Biochemist: The starting design is an antibody Fv against mouse RNA-binding protein 12B-A (Rbm12b1).

Target: FYVHLKNLSLNTNKRDLRNLFRDTDLTNDQIKFVYKDERRTRYAFVMFKNQKDYNTALGLHKTVLQYRPVLIDPVSR

Starting design: VH: QVQLVQSGAEVKKPGASVKVSCKGSGYTFTDYYMHWVRQAPGQRLEWIGEINPYSGDTKYNQKFKGRVTLTVDISASTAYMELSSLRSEDTAVYYCARDWGYYDAFDIWGQGTLVTVSS VL: DVVMTQSPLSLPVTPGEPASISCRSSQSLVYSEGYTYLSWYLQKPGQSPQLLIYKVSNRDSGVPDRFSGSGSGTDFTLKISRVEAEDVGVYYCMQGTHWPYTFGQGTKVEIK

Folding the sequences together gives this model.
Amino acid sequence: FYVHLKNLSLNTNKRDLRNLFRDTDLTNDQIKFVYKDERRTRYAFVMFKNQKDYNTALGLHKTVLQYRPVLIDPVSR
Amino acid sequence: QVQLVQSGAEVKKPGASVKVSCKGSGYTFTDYYMHWVRQAPGQRLEWIGEINPYSGDTKYNQKFKGRVTLTVDISASTAYMELSSLRSEDTAVYYCARDWGYYDAFDIWGQGTLVTVSS
Amino acid sequence: DVVMTQSPLSLPVTPGEPASISCRSSQSLVYSEGYTYLSWYLQKPGQSPQLLIYKVSNRDSGVPDRFSGSGSGTDFTLKISRVEAEDVGVYYCMQGTHWPYTFGQGTKVEIK
Repeated sequence: FYVHLKNLSLNTNKRDLRNLFRDTDLTNDQIKFVYKDERRTRYAFVMFKNQKDYNTALGLHKTVLQYRPVLIDPVSR
Repeated sequence: QVQLVQSGAEVKKPGASVKVSCKGSGYTFTDYYMHWVRQAPGQRLEWIGEINPYSGDTKYNQKFKGRVTLTVDISASTAYMELSSLRSEDTAVYYCARDWGYYDAFDIWGQGTLVTVSS
Repeated sequence: DVVMTQSPLSLPVTPGEPASISCRSSQSLVYSEGYTYLSWYLQKPGQSPQLLIYKVSNRDSGVPDRFSGSGSGTDFTLKISRVEAEDVGVYYCMQGTHWPYTFGQGTKVEIK
């Protein structure tokens, strides 16, 4: 169960995302920031181990983190 | 409301250096990559480099290798481009430009700074 | 460096008629996560460039819907459905997928 996070601050770290998703069982190995040529982007992928956590995460769409509404979309695979 | 305001025009002799400033306002300065782009008269736009204002990390177009330095002053919300060993072909308008999201587009541009290099 | 080639380089138009500008890259502009970093800018006479389109087809805020972008891989198009007098200037495509970032030669749009 993967979500695509968009519009992240360039300063967002994994601890910030664990706090955003504090109602889920999320660990650092489930979070992957997207880099382009070794530079941070505003994207990340987060894997959730179950449907309940995945739905909880999708419900946080547009929550403000570091002055930016975080966009949270399902990943099409 | 979001603005990039650049320093004024410069006239320089070959071999000199120039330092152009770019003050950002109306947004969180450290949360956006800042890019520098130039346009010589009648020529296409040319990317010079970028800086992450939070970390100070830079990436330069190899064309300018050894001659360009990008810096920031976070407390002044100001980016700087210094170009050394100036040549007549460096005569151009120099722009700063904010990267809107993630290096895919420059959504806000400064007004441009004309640098003229002549003997 | 990725070479960006625009066609035509000069485009005289009649107000109210459509216009189309082609941009071709020497390499695919699709990055490893699947996004294509192709953008379009208009530089009106005496002004800084202004963003029109990012990631191939997304209009920047405040850009009229008569502007549209399309394409994939190496071939991209900017269309203006009905040209207005205020649309004159030089249009540039830019790729942000590969370092260094590169621009096309520009397409000068002017009223005939």

How does it sit?

Structural biologist: It has no reliable pose. All structures and binding effects here are computed, not measured. Numbering runs sequentially along each chain; residues marked heavy or light are the antibody's, and the rest are the target's.

Biochemist: What do heavy W100E and Y103G do together?

Structural biologist: They are predicted to weaken binding, so the start remains the running best. CDR-H3 loses two aromatic side chains, but with neither pose dependable, contacts cannot explain the result.

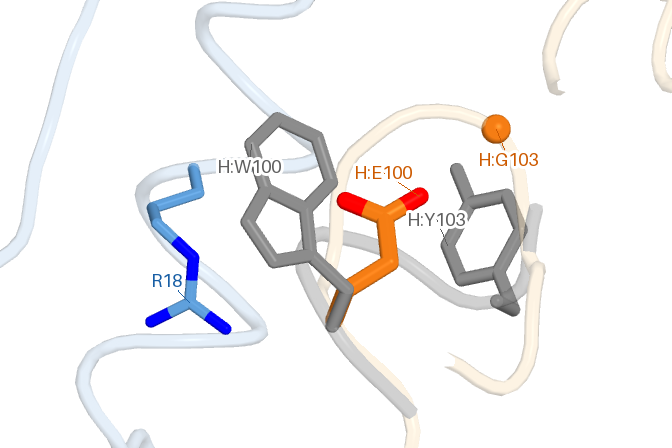
Heavy W100E and Y103G near target R18, with the old binder overlaid on the new pose, old side chains gray, new ones orange and target residues blue. Only one of the repeated predictions is pictured each time, with dashes for its possible hydrogen bonds; the text counts only contacts that most of the models share.

Biochemist: And heavy W100E alone?

Structural biologist: It is computed to be slightly favorable and becomes the running best. A pose emerges, with the glutamate making a salt bridge to R68 and a backbone hydrogen bond to R42. An acid plausibly suits these arginines.

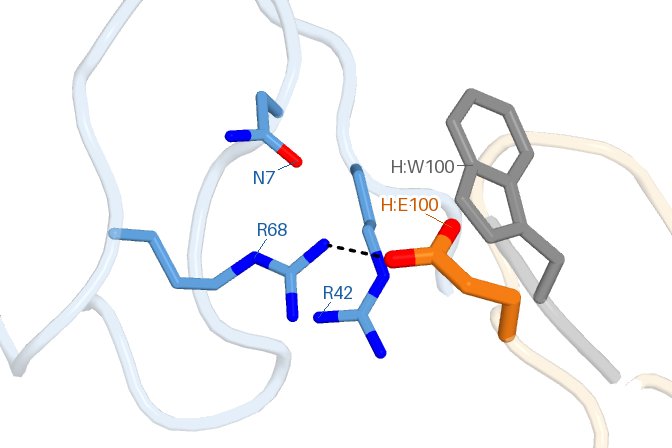
Heavy W100E with target N7, R42 and R68.

Biochemist: What about heavy T28I, in CDR-H1?

Structural biologist: Predicted binding hardly changes, so threonine stays. Isoleucine rests against Y67 where threonine has no lasting contact, but the added contact brings no evident gain.

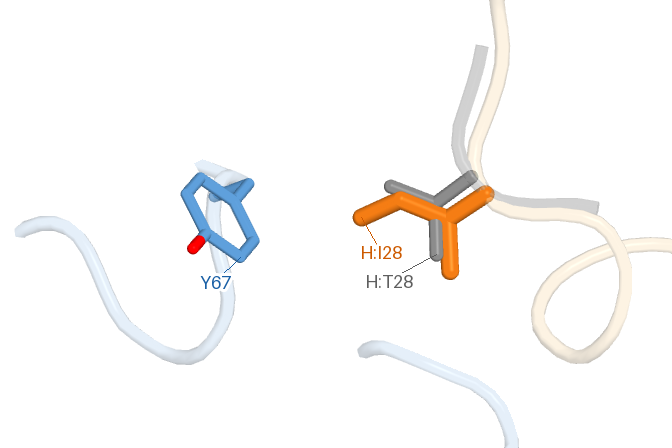
Heavy T28I with target Y67.

Biochemist: Heavy D57Y with light E33Y?

Structural biologist: This design is predicted to bind better and becomes the running best. Neither acid holds a contact, whereas heavy Y57 in CDR-H2 lies against E38 and R39, and light Y33 in CDR-L1 against F45. Heavy Y102 also reaches L71, while heavy D104 loses its salt bridge to K36. Broader aromatic packing probably helps, though neither substitution is isolated.

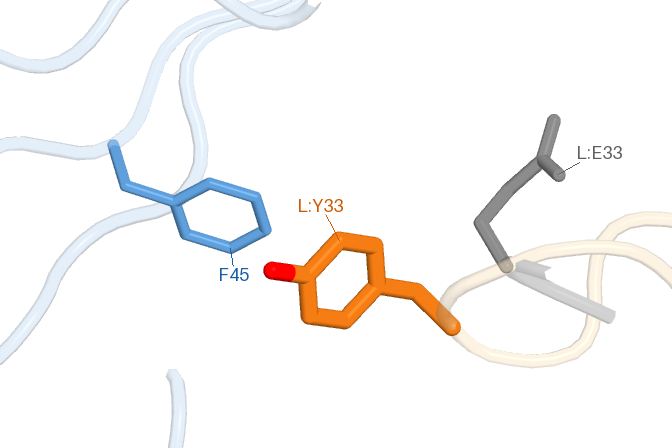
Light E33Y with target F45.

Biochemist: How do heavy Y54S and light Y35N fare?

Structural biologist: They are computed to be about neutral and are not kept. In CDR-H2, packing against N11 gives way to a graze of L10 and N11; in CDR-L1, contact with Y43 disappears. These losses seem tolerable, although opposing effects could cancel.

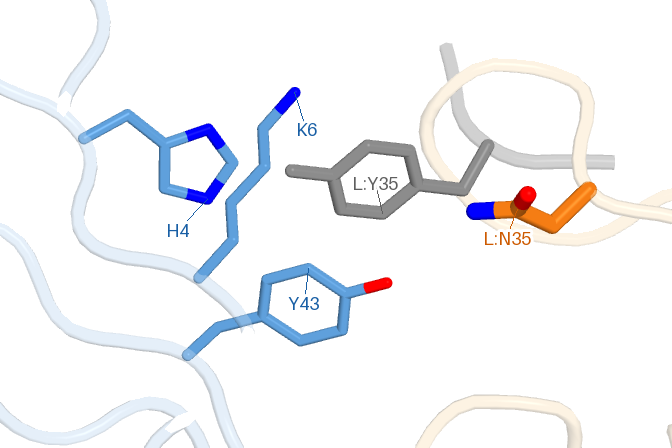
Light Y35N with target H4, K6 and Y43.

Biochemist: What of heavy Y57D and G101D with light Y33E?

Structural biologist: The calculation disfavors them, and the running best stands. The rings contacting E38, R39 and F45 go, a glycine brushing R42 gains a charged side chain, and the pose becomes uncertain. No single substitution can be blamed.

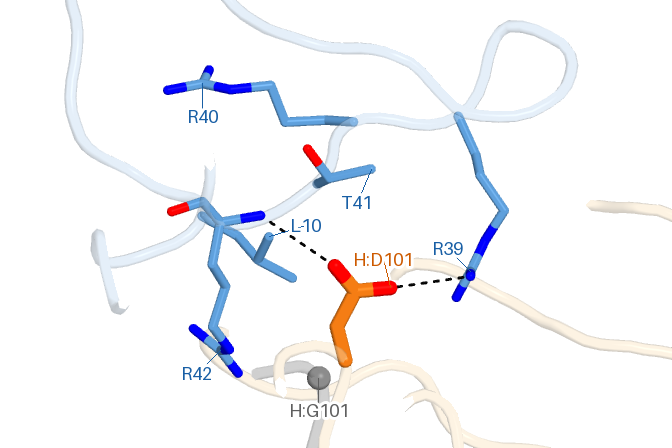
Heavy G101D with target L10, R39, R40, T41 and R42.

Biochemist: And heavy Y57D and Y103D with light Y33E?

Structural biologist: This design is predicted to bind worse and is dropped. The two reversions forfeit packing against E38, R39 and F45, while heavy position 103 has no stable contact either way. Heavy Y102 trades L71 for R42 and heavy D104 regains K36, apparently without compensating.

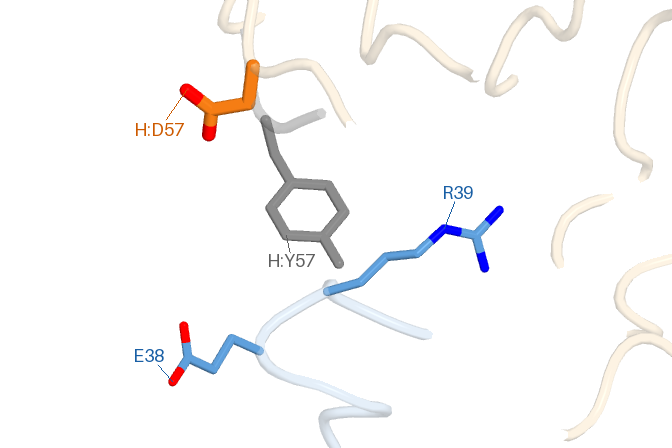
Heavy Y57D with target E38 and R39.

Biochemist: Suppose heavy Y57D and light Y33E come with heavy E100S?

Structural biologist: That is computed to be unfavorable, so nothing carries forward. Both rings go, as does the charge pairing with R68, and no trustworthy pose remains. Any of these losses could contribute.

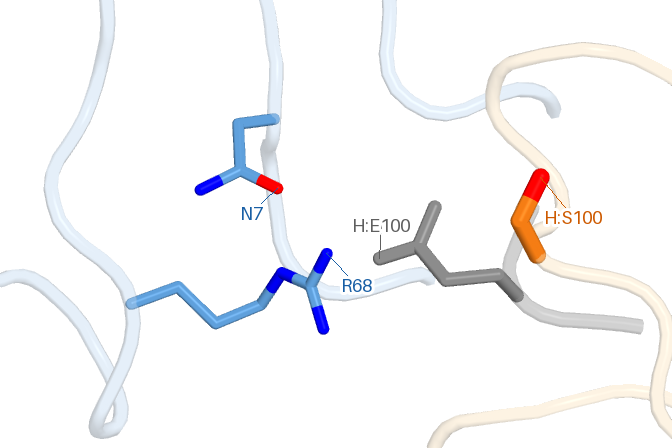
Heavy E100S with target N7 and R68.

Biochemist: And heavy Y57D with light Y33E and Y35N?

Structural biologist: Predicted binding is about level, leaving the running best in place. All three positions lose their packing, heavy Y102 leaves L71, and light W99 loses a hydrogen bond to D37. However, heavy D104 pairs with K36 and light Y31 bonds to the D37 backbone. That may compensate, so the three rings do not look indispensable.

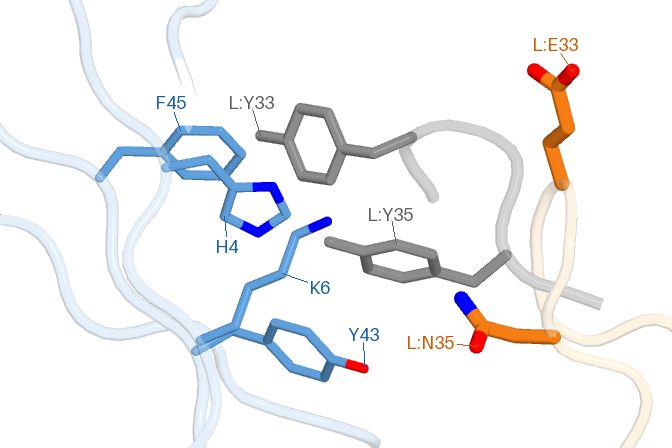
Light Y35N and Y33E with target H4, K6, Y43 and F45.

Biochemist: What happens with heavy T28Y and Y57W plus light G34D and K55G?

Structural biologist: They are predicted to strengthen binding, and all four enter the running best. Heavy Y28 gains contact with Y67, and heavy W57 sets a larger ring against E38 and R39. Light position 34 stays out of contact, while light position 55, in CDR-L2, loses its hydrogen bond to Y43.

CDR-H3 changes partners too: heavy Y102 leaves K6 for N7 and R42, heavy D104 pairs with K36, and heavy E100 releases R42 and R68. A more negative antibody may suit this basic surface, but the credit cannot be divided.

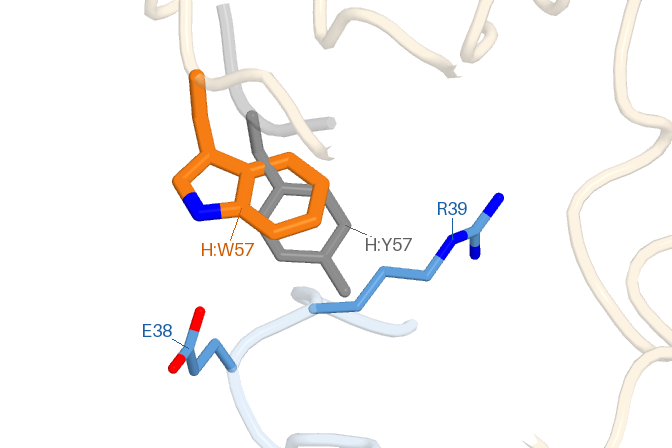
Heavy Y57W with target E38 and R39.

Biochemist: What does heavy Y28E do?

Structural biologist: The calculation is essentially indifferent, so tyrosine stays. Glutamate also lies against Y67, suggesting that this contact needs no ring. Heavy T30 loses its bond to N11 and light Y31 its packing against D37, without evident net cost.

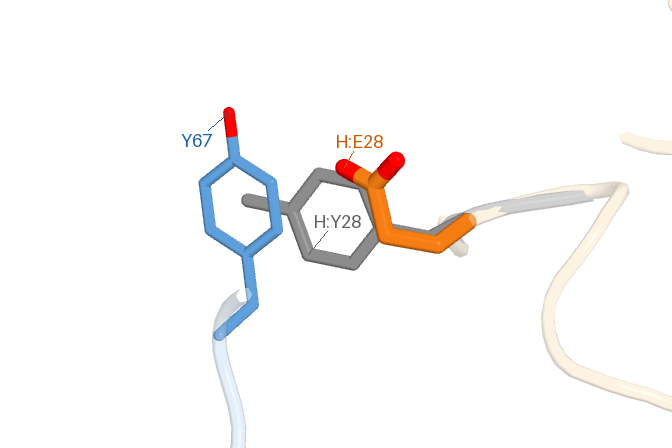
Heavy Y28E with target Y67.

Biochemist: And heavy K59Y, in CDR-H2?

Structural biologist: It is slightly disfavored by the calculation and left out. Lysine grazes E38 while tyrosine finds no partner, so a weak charge attraction may be lost. Several CDR-H3 contacts also shift, clouding the cause.

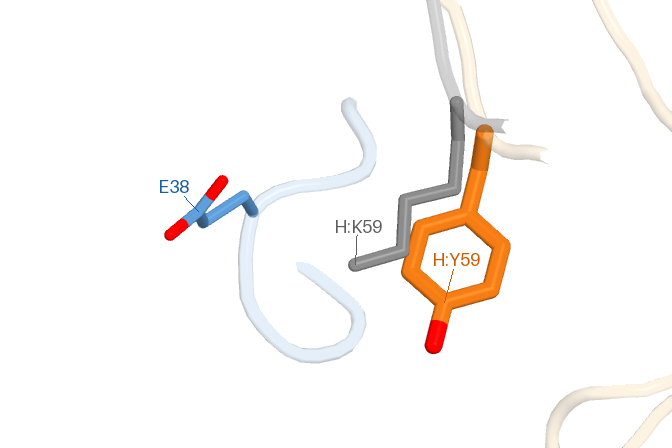
Heavy K59Y with target E38.

Biochemist: What about heavy Y54S alone?

Structural biologist: The design is predicted to bind slightly better and becomes the running best. Tyrosine's packing against N11 is replaced by a hydrogen bond from serine to the L10 backbone. A small hydroxyl side chain may fit this target loop more closely.

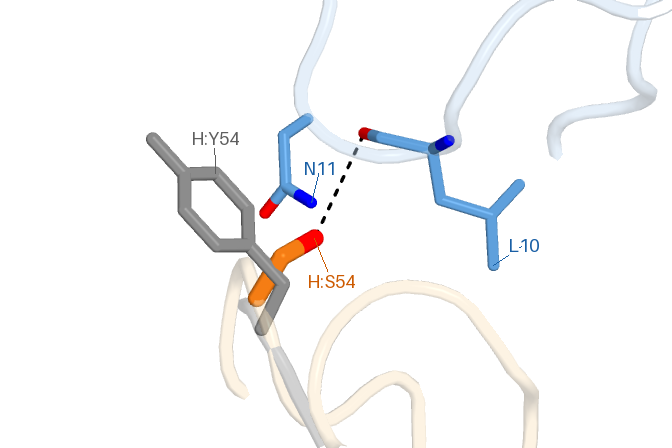
Heavy Y54S with target L10 and N11.

Biochemist: Light S39N with light W99Y?

Structural biologist: Computed binding barely moves, and neither is kept. Light position 39 holds no contact either way. In CDR-L3, tryptophan covers D37, E38 and R39, whereas tyrosine only skims D37 and R39; heavy E50 also loses packing against R39. A salt bridge from heavy K59 to E38 and contact between light Y33 and F45 may offset this.

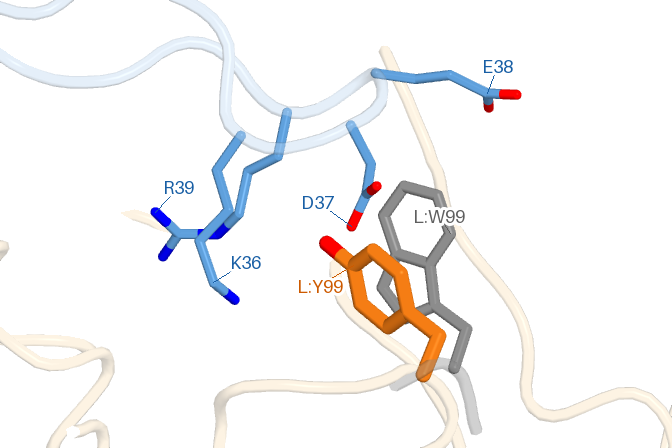
Light W99Y with target K36, D37, E38 and R39.

Biochemist: How about heavy Y28E with light D60F?

Structural biologist: The pair is predicted to be roughly neutral, so the running best holds. Glutamate retains contact with Y67, and light position 60 engages nothing with either side chain. Heavy S54 loses its bond to L10, suggesting that this bond is not decisive.

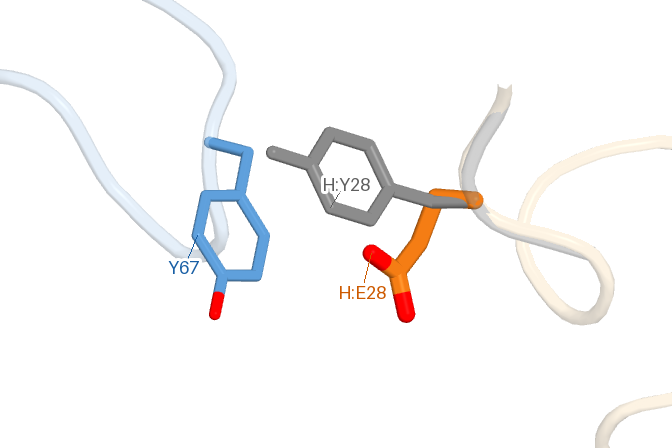
Heavy Y28E with target Y67.

Biochemist: And heavy Y32W, in CDR-H1?

Structural biologist: It is predicted to weaken binding and is discarded. Tyrosine hydrogen-bonds to R68, while tryptophan merely brushes L10, R42 and R68. Heavy T30 and S54 lose their bonds to N11 and L10, and heavy D31 its packing against R68. Despite new contacts to R39, R40 and R77, the bulkier ring probably unsettles this polar network.

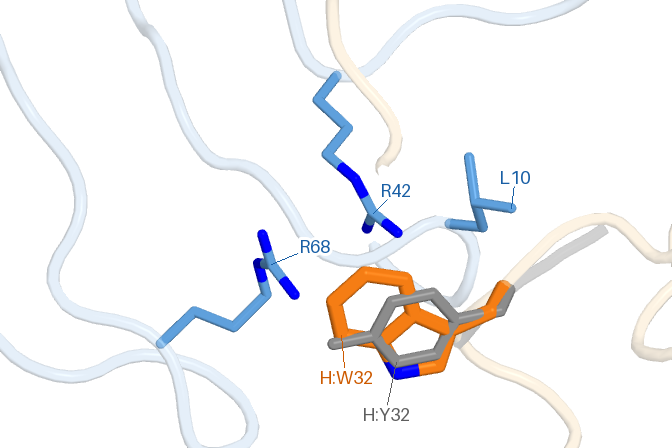
Heavy Y32W with target L10, R42 and R68.

Biochemist: Which design comes out best overall?

Structural biologist: The one carrying heavy T28Y, Y54S, D57W and W100E with light E33Y, G34D and K55G. It is predicted to bind far better than the start, with moderate confidence in its interface.

Final design: VH: QVQLVQSGAEVKKPGASVKVSCKGSGYYFTDYYMHWVRQAPGQRLEWIGEINPSSGWTKYNQKFKGRVTLTVDISASTAYMELSSLRSEDTAVYYCARDEGYYDAFDIWGQGTLVTVSS VL: DVVMTQSPLSLPVTPGEPASISCRSSQSLVYSYDYTYLSWYLQKPGQSPQLLIYGVSNRDSGVPDRFSGSGSGTDFTLKISRVEAEDVGVYYCMQGTHWPYTFGQGTKVEIK

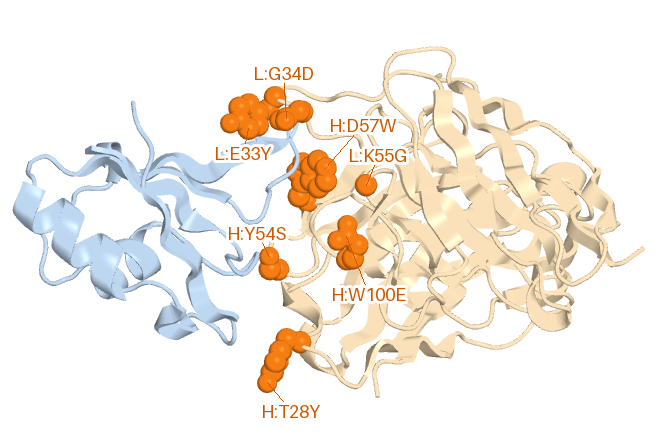
The final complex, with the target pale blue, the binder pale orange and side chains differing from the start as orange spheres.

Biochemist: So what does this target want from a binder?

Structural biologist: The predictions favor acids facing its basic residues: heavy D31 at R42 and R68, heavy E50 and D99 at R39, and heavy D104 at K36 and R39. Aromatics surround these pairs. Heavy Y33 and W57 and light Y31, Y37 and W99 cover the stretch from K36 to R40, while heavy Y102 and light Y35 meet Y43. Beside L10 and N11, the modelled interface uses small hydrogen-bonding side chains, heavy S54 and T30.

Some positions look permissive. Heavy position 28 accepts tyrosine or glutamate, and heavy E100 and light Y33, though introduced in favorable steps, hold no steady contact in the final pose. The predictions argue against tryptophan at heavy position 32 and, mildly, tyrosine at heavy position 59. Replacing heavy G101 or Y103 also deserves caution, although that evidence comes only from combined substitutions.